# Fitting a nanobody to a phage head-tail connector protein

The site on this Bacillus phage gp6-like head-tail connector protein poses a problem of mixed chemistry. One helix presents a phenylalanine and an alanine among polar side chains and a lysine, with a loop alongside. A binder must cover the nonpolar surface while leaving the polar groups either water or a suitable partner.

Target sequence: MALTLDEAKEYLRIDGDEDDNLVSFFISAAAKHMENAGVKDTESDLYKMAALIYVADAYENRTTANSGTKIAGMILQLR

Starting nanobody (VHH) sequence: QVQLQESGGGLVQPGGSLRLSCAASGFTSDDFYESWVRQAPGEGREWVSSIFADGGSTYYADSVKGRFTIARDNVKNTLYLLMDSLKSDDTAVYYCARYDLSTLQTSWGQGTQVTVSS

Modelled complex:
């Protein structure tokens, strides 16, 4: 189940829409990272939570440089 | 290891256009995204635009949408930023960055100056 922009903004407690494009970009980066890491289960709540943690890390740091390491254990469960 | 080098910056009048280039060299994978990030004097870094390596998805900050275009030439391994309708607020050093989605490695260029001034 793909993480939506509205779900990510709610989790991050973002008011307003000025960062919508950046958050949307990070959502796409999270999905791509998990695909490359061999994730097969994309329909579970665990998948959505991993995407949320990835996006939250990327948004806080304005970079995805360390975001994949935050979800490595969850990726193992989603293979 | 990927090395990135920006070029194409310069002085331009308001309303003018520039094309920035970011040439990548060295060993590279096919699974990355690249970004343009700018920094004005005395300000923090501002995300401008991103593109995934597959060329399908592009993203723009609201401040530049409709005026800037991000593109890649995969044969030349070169990232571009086509800037139209330039405003004084666009004055900044522009950096390119590549983020490898498999290895989590990040590479940055050294920046190119864009100055929009009467």
């Amino acid at each position: 189940m793909a993480l939506t922009l509205d779900e990510a903004k709610e989790y991050l407690r973002i008011d307003g829409d000025e960062d919508d494009n950046l958050v949307s970009f990070f959502i796409s980066a999270a999905a791509k990272h998990m695909e490359n890491a061999g994730v097969k289960d994309t329909e579970s709540d665990l998948y959505k939570m991993a995407a949320l943690i990835y996006v939250a890390d990327a948004y806080e740091n304005r970079t995805t440089a360390n975001s994949g390491t935050k979800i490595a254990g969850m990726i193992l469960q989603l293979r | 290891q990927v090395q990135l080098q920006e070029s194409g910056g310069g002085l331009v009048q308001p309303g003018g256009s520039l094309r920035l280039s970011c040439a990548a060299s060295g060993f590279t994978s096919d699974d990355f995204y690249e970004s343009w990030v700018r920094q004005a004097p005395g300000e923090g870094r501002e995300w401008v635009s991103s593109i995934f390596a597959d060329g399908g998805s592009t993203y723009y900050a609201d401040s530049v949408k409709g005026r800037f275009t991000i593109a890649r030439d995969n044969v030349k391994n070169t990232l571009y930023l086509l800037m139209d309708s330039l405003k004084s607020d666009d004055t900044a050093v522009y950096y390119c960055a590549r983020y490898d989605l498999s290895t989590l490695q990040t590479s940055w260029g050294q920046g190119t100056q864009v100055t929009v001034s009467s």

All structures and binding outcomes here are computed, not measured. Numbering is sequential along each chain and follows no antibody scheme.

In the starting design, the binder's Y33, S50, F52 and Y59 gather around target F25, while its framework residues W47, Y60 and D62 meet target N21. Farther along the helix, binder D54 forms a salt bridge with target K32, and binder D31 hydrogen-bonds to target N36. Each candidate mutates the best design so far and is compared with it.

1. With F52M in CDR2 and L101F in CDR3, predicted affinity rises. Binder M52 keeps the contacts with target F25, S28 and A29 but leaves K32. Binder L101 lies against target K32 and makes a backbone hydrogen bond to H33, whereas the new ring gives up that bond and covers A29, K32 and H33. Broader coverage of the helix may help, though neither mutation is tested alone. Both carry forward.

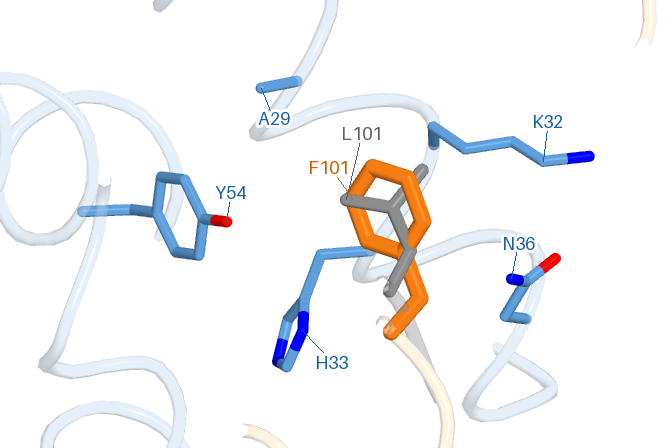
L101F, with the old side chain in gray, the new one in orange, and target A29, K32, H33, N36 and Y54 in blue. The close-ups each come from a single predicted structure, whose polar contacts are dashed; only those that persist from model to model count as bonds in the text.

2. S35H in CDR1 and D54R in CDR2 give a candidate expected to be a far weaker binder. It has no reliable modelled pose. Beforehand, binder S35 only grazes target F25 and T63, and binder D54 pairs with target K32. Arginine probably repels that lysine, and histidine may be too bulky. Neither is kept.

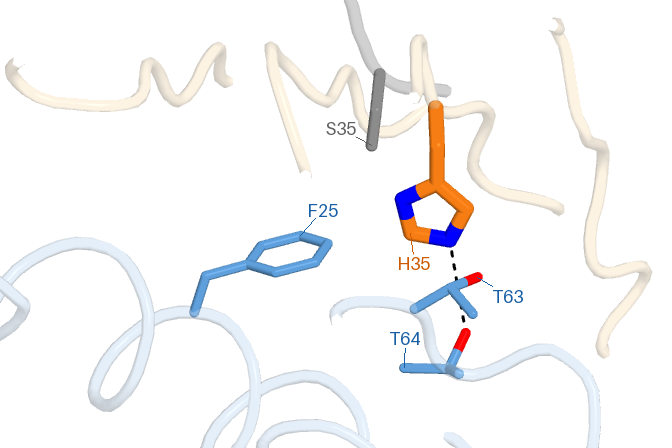
S35H beside target F25, T63 and T64.

3. Combining M52F with Y59L in CDR2 lowers predicted affinity. The restored phenylalanine touches the same target residues as methionine. Leucine packs against target N21, L22 and F25 but cannot make tyrosine's hydrogen bond to S28, and the backbone bond from binder Y60 to target N21 also disappears. These losses suggest that Y59L is the costlier change. The pair is dropped.

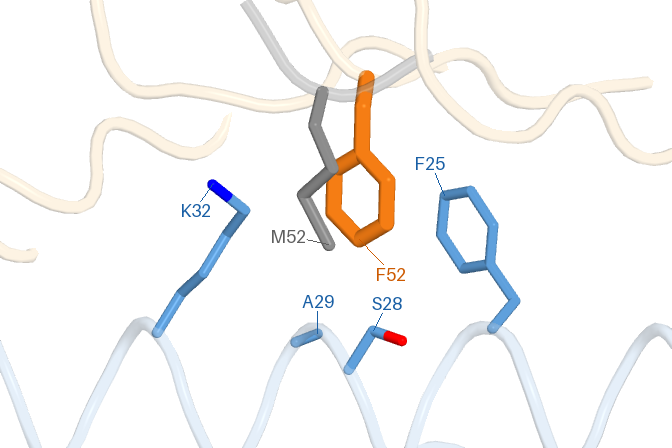
M52F with target F25, S28, A29 and K32.

4. The candidate with D31N in CDR1 and Y99D in CDR3 is expected to be a weaker binder. Asparagine turns what has become a faint contact with target N36 into a hydrogen bond. The short aspartate, however, hardly reaches the target loop where tyrosine rests on A65. Lost loop packing may outweigh the new bond, and neither mutation is retained.

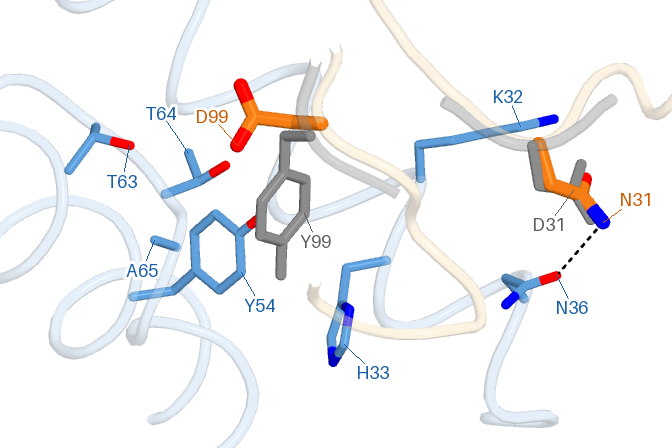
Y99D and D31N with target residues including K32, N36, T64 and A65.

5. When F101L joins T106S in CDR3, predicted affinity falls sharply. No dependable pose emerges. In the best design so far, binder F101 covers target A29, K32 and H33, and binder T106 meets target T64. Both replacements are smaller, so they plausibly loosen the fit at the helix and the loop together. Both are discarded.

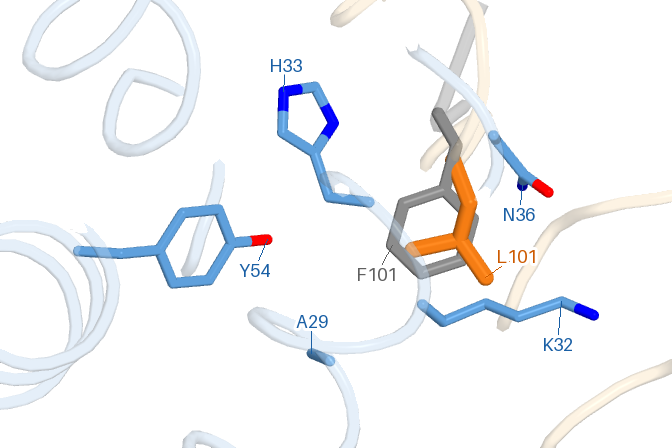
F101L among target A29, K32, H33, N36 and Y54.

6. Y33Q in CDR1, together with F101P, is expected to make a much weaker binder. The complex cannot be modelled with confidence. Binder Y33 normally lies against target F25 and A29 and hydrogen-bonds to the backbone of A65. The mutations strip aromatic surface from the helix contact, and proline may also distort CDR3. The pair is set aside.

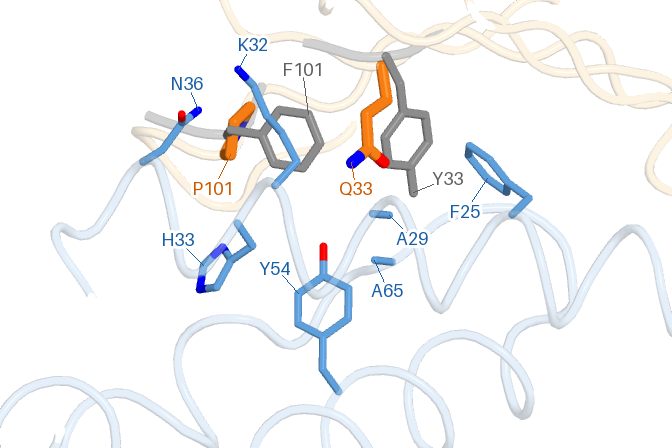
Y33Q and F101P laid onto the earlier design's pose, with target residues including F25, A29, H33 and A65.

7. With F101M and L104K in CDR3, predicted affinity drops steeply. The new contacts are uncertain because no convincing pose is found. Methionine replaces the flat ring on the target helix, and lysine brings a charge where binder L104 sits against target H33 and G68. Either could be costly, and neither is adopted.

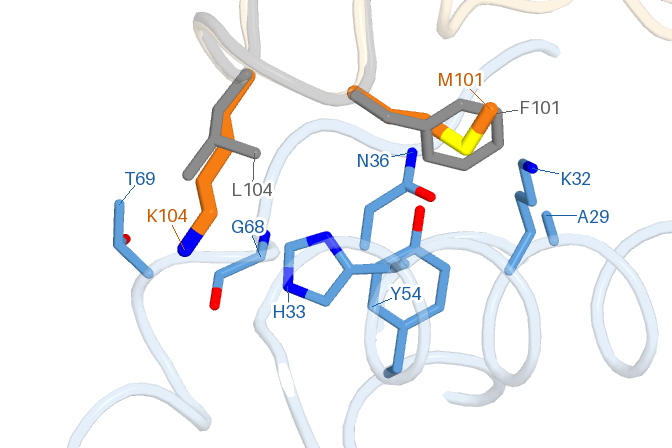
F101M and L104K laid onto the earlier design's pose, near target A29, K32, H33 and G68.

8. D31A in CDR1 and G55D in CDR2 yield what is expected to be a stronger binder. Alanine, like the aspartate before it, only brushes target N36. Binder G55 has no steady contact, but D55 forms a salt bridge with target K32, and the binder's M52 and D54 now pack against that lysine too. The negative charge appears more useful in its new place, although the mutations' shares cannot be separated. Both enter the best design so far.

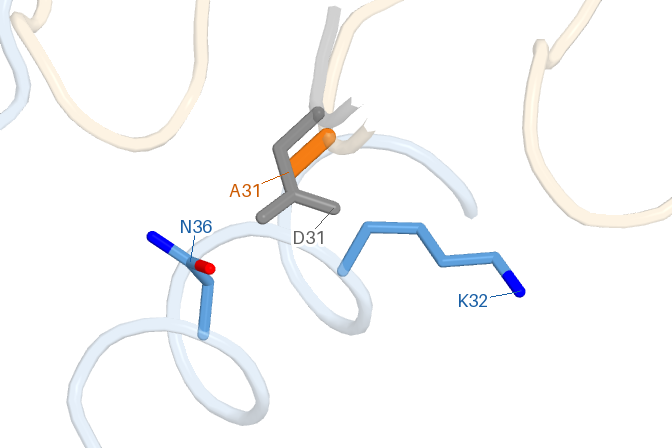
D31A beside target K32 and N36.

9. Pairing S50D in CDR2 with Y99F causes a large fall in predicted affinity. There is no trustworthy pose to inspect. Binder S50 lies against target F25, where burying a carboxylate would probably be expensive. Binder Y99 rests on target A65 and hydrogen-bonds to the backbone of N66, and phenylalanine lacks its hydroxyl. This candidate alone cannot apportion the loss, and it is not kept.

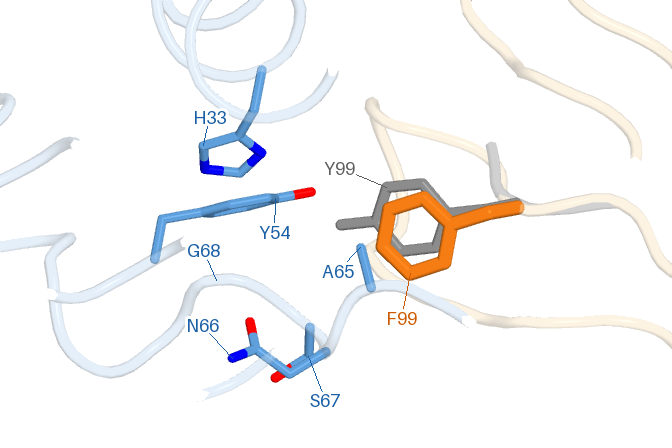
Y99F laid onto the earlier design's pose, with target residues including A65, N66, S67 and G68.

10. The candidate carrying Y33M and F101I is expected to bind far more weakly. Its placement is unresolved. Methionine cannot reproduce tyrosine's hydrogen bond to the backbone of target A65, and branched isoleucine is unlikely to match the ring's reach from target A29 to N36. Hydrophobic character alone seems insufficient for this pair, so both aromatic residues stay.

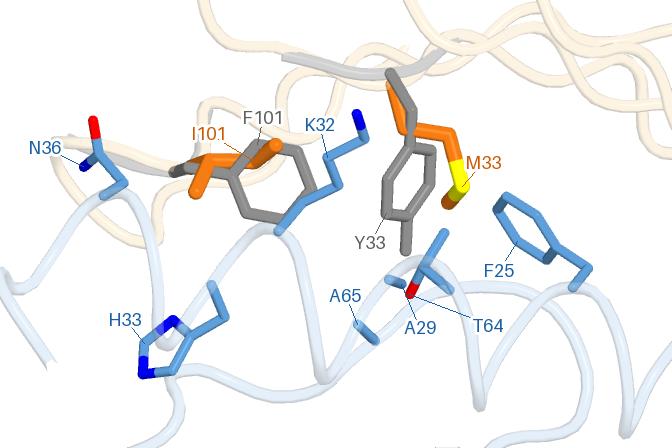
Y33M and F101I laid onto the earlier design's pose, near target F25, A29, H33 and A65.

11. With S50V and M52Y, predicted affinity is essentially unchanged. The modelled pose, however, is different. Both old side chains contact target F25, whereas valine now meets target M74, and tyrosine lies against target I53, K70 and M74 and hydrogen-bonds to the K70 backbone. The result therefore says little about their fit at the original site. The best design so far stands.

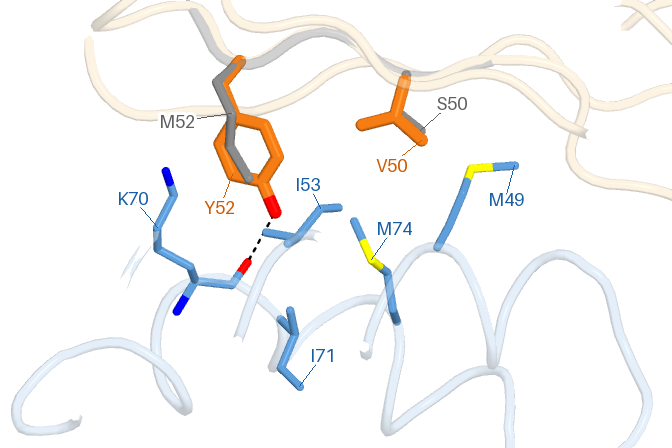
M52Y and S50V, with the old binder laid onto the new pose, beside target M49, I53, K70, I71 and M74.

12. S50W plus Y99Q lowers predicted affinity greatly. Tryptophan reaches target L22 as well as F25, but binder W47 leaves target N21 and L22, and binder Y60 loses its backbone bond to N21. Glutamine only skims the target loop, without tyrosine's packing on A65 or its bond to N66. Added bulk may displace the framework while the loop contact weakens. Neither mutation carries forward.

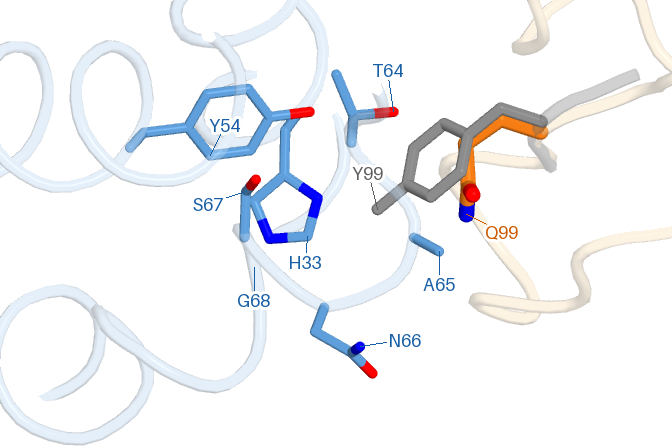
Y99Q with target residues including T64, A65 and N66.

13. A97E and F101M, both in CDR3, are expected to produce a far weaker binder. Binder A97 just reaches target T64, and binder F101 spans target A29, K32, H33 and N36. Neither replacement holds a steady contact. Losing the ring's packing is a likely cause, though the added charge may contribute. The candidate is dropped.

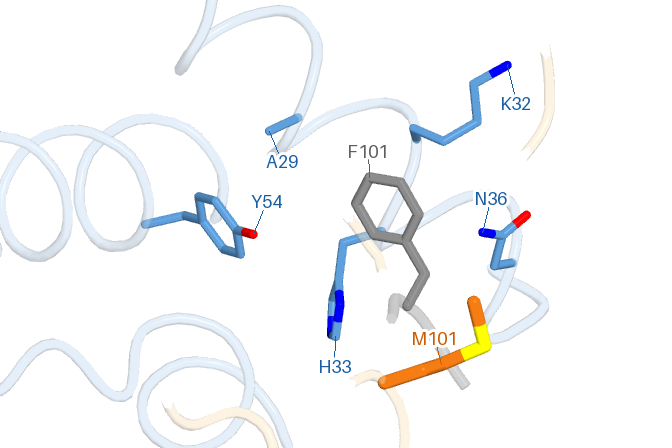
F101M with target A29, K32, H33, N36 and Y54.

14. After Y33K and F101L, predicted affinity falls a long way. Modelling settles on no credible pose. Lysine would put a charge beside the nonpolar target F25 and A29, while leucine would probably cover less of the helix than phenylalanine. The best design so far is unchanged.

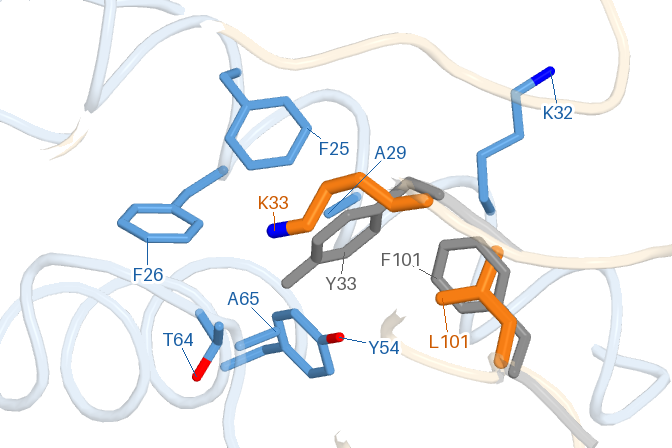
F101L and Y33K laid onto the earlier design's pose, near target F25, A29, K32 and A65.

15. Combining M52F with Y99F raises predicted affinity. Binder F52 covers target F25, S28, A29 and K32, as methionine does. Binder F99 stays on target A65 without the bond to N66, and binder Y59 gains packing on target S28. These small shifts do not fully explain the gain, though a rigid ring may fit the helix more snugly. Both mutations are kept. Their tolerance here points to Y59L and S50D as the liabilities in candidates 3 and 9, although the surrounding sequences differ.

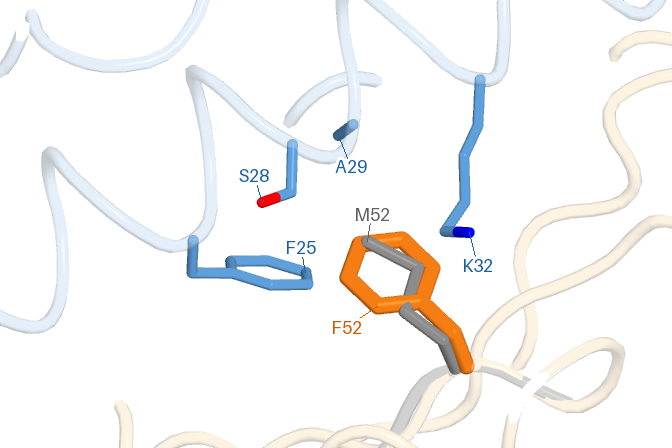
M52F against target F25, S28, A29 and K32.

16. With F52Q and Y59N, the nanobody is expected to be a much weaker binder. No pose is well supported. Both original rings lie against target F25 and S28, and the tyrosine also touches S24 and hydrogen-bonds to S28. Smaller, polar amides probably cannot cover this stretch as well. Neither is retained.

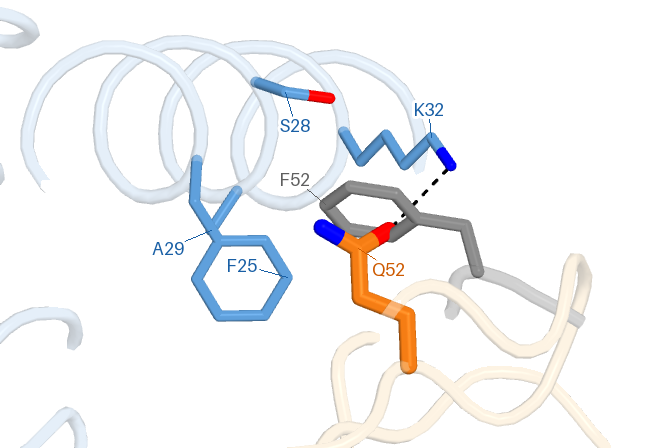
F52Q with target F25, S28, A29 and K32.

17. A31N and F52I together bring a steep decline in predicted affinity. Asparagine hydrogen-bonds to target N36, which alanine scarcely reaches. Isoleucine keeps target S28 and K32 but loses F25 and A29, and binder F99 comes away from target A65. As in candidate 4, the added bond appears unable to repay lost packing. The pair is discarded.

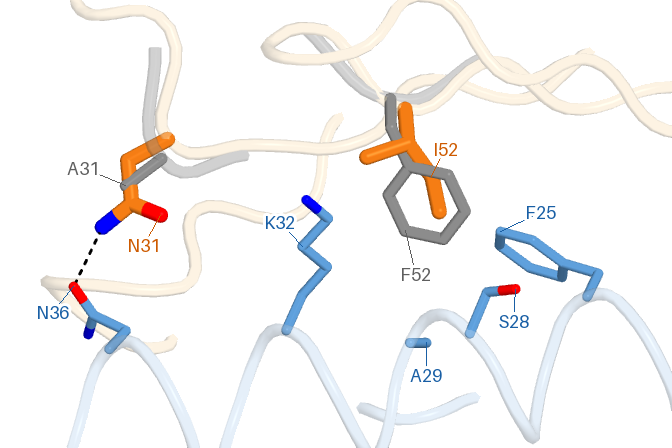
F52I and A31N with target F25, S28, A29, K32 and N36.

Candidate 15 is the best design overall. It has a confidently modelled interface and is expected to be a far stronger binder than the start. It carries D31A, G55D, Y99F and L101F, with position 52 back at phenylalanine.

Final sequence: QVQLQESGGGLVQPGGSLRLSCAASGFTSDAFYESWVRQAPGEGREWVSSIFADDGSTYYADSVKGRFTIARDNVKNTLYLLMDSLKSDDTAVYYCARFDFSTLQTSWGQGTQVTVSS

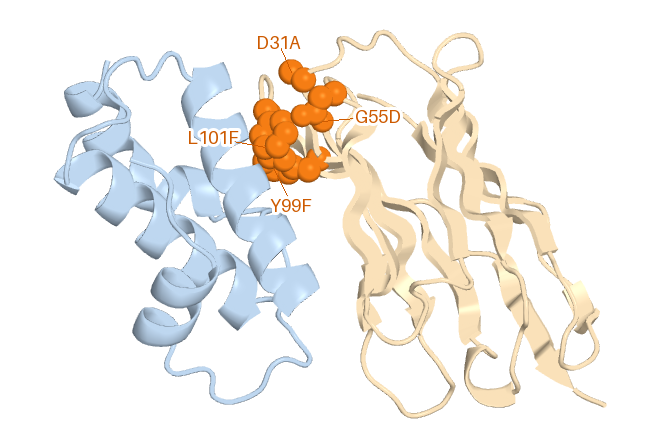
The whole final complex, with the target in pale blue, the binder in pale orange, and side chains that differ from the start as orange spheres.

For this target, the predictions favor aromatic cover along the helix with acidic groups at its edge. The binder's Y33, F52 and Y59 surround target F25, and in the final model the tyrosines also hydrogen-bond to target T64 and S28, respectively. Methionine is a workable alternative at binder position 52. Binder F101 covers target A29, K32, H33 and N36, and every candidate that replaces it loses predicted affinity. Binder position 99 suits a ring against target A65, with no apparent need for a hydroxyl. The binder's D54 and D55 pair with target K32, while its W47, Y60 and D62 hold the region around target N21.

Because the mutations come in pairs, preferences at single positions remain inferences. The predictions argue against charge or great bulk at binder position 50, positive charge facing target K32, and polar nonaromatic replacements for the interface rings. They also favor preserving aromatic packing over trading it for a peripheral hydrogen bond to target N36.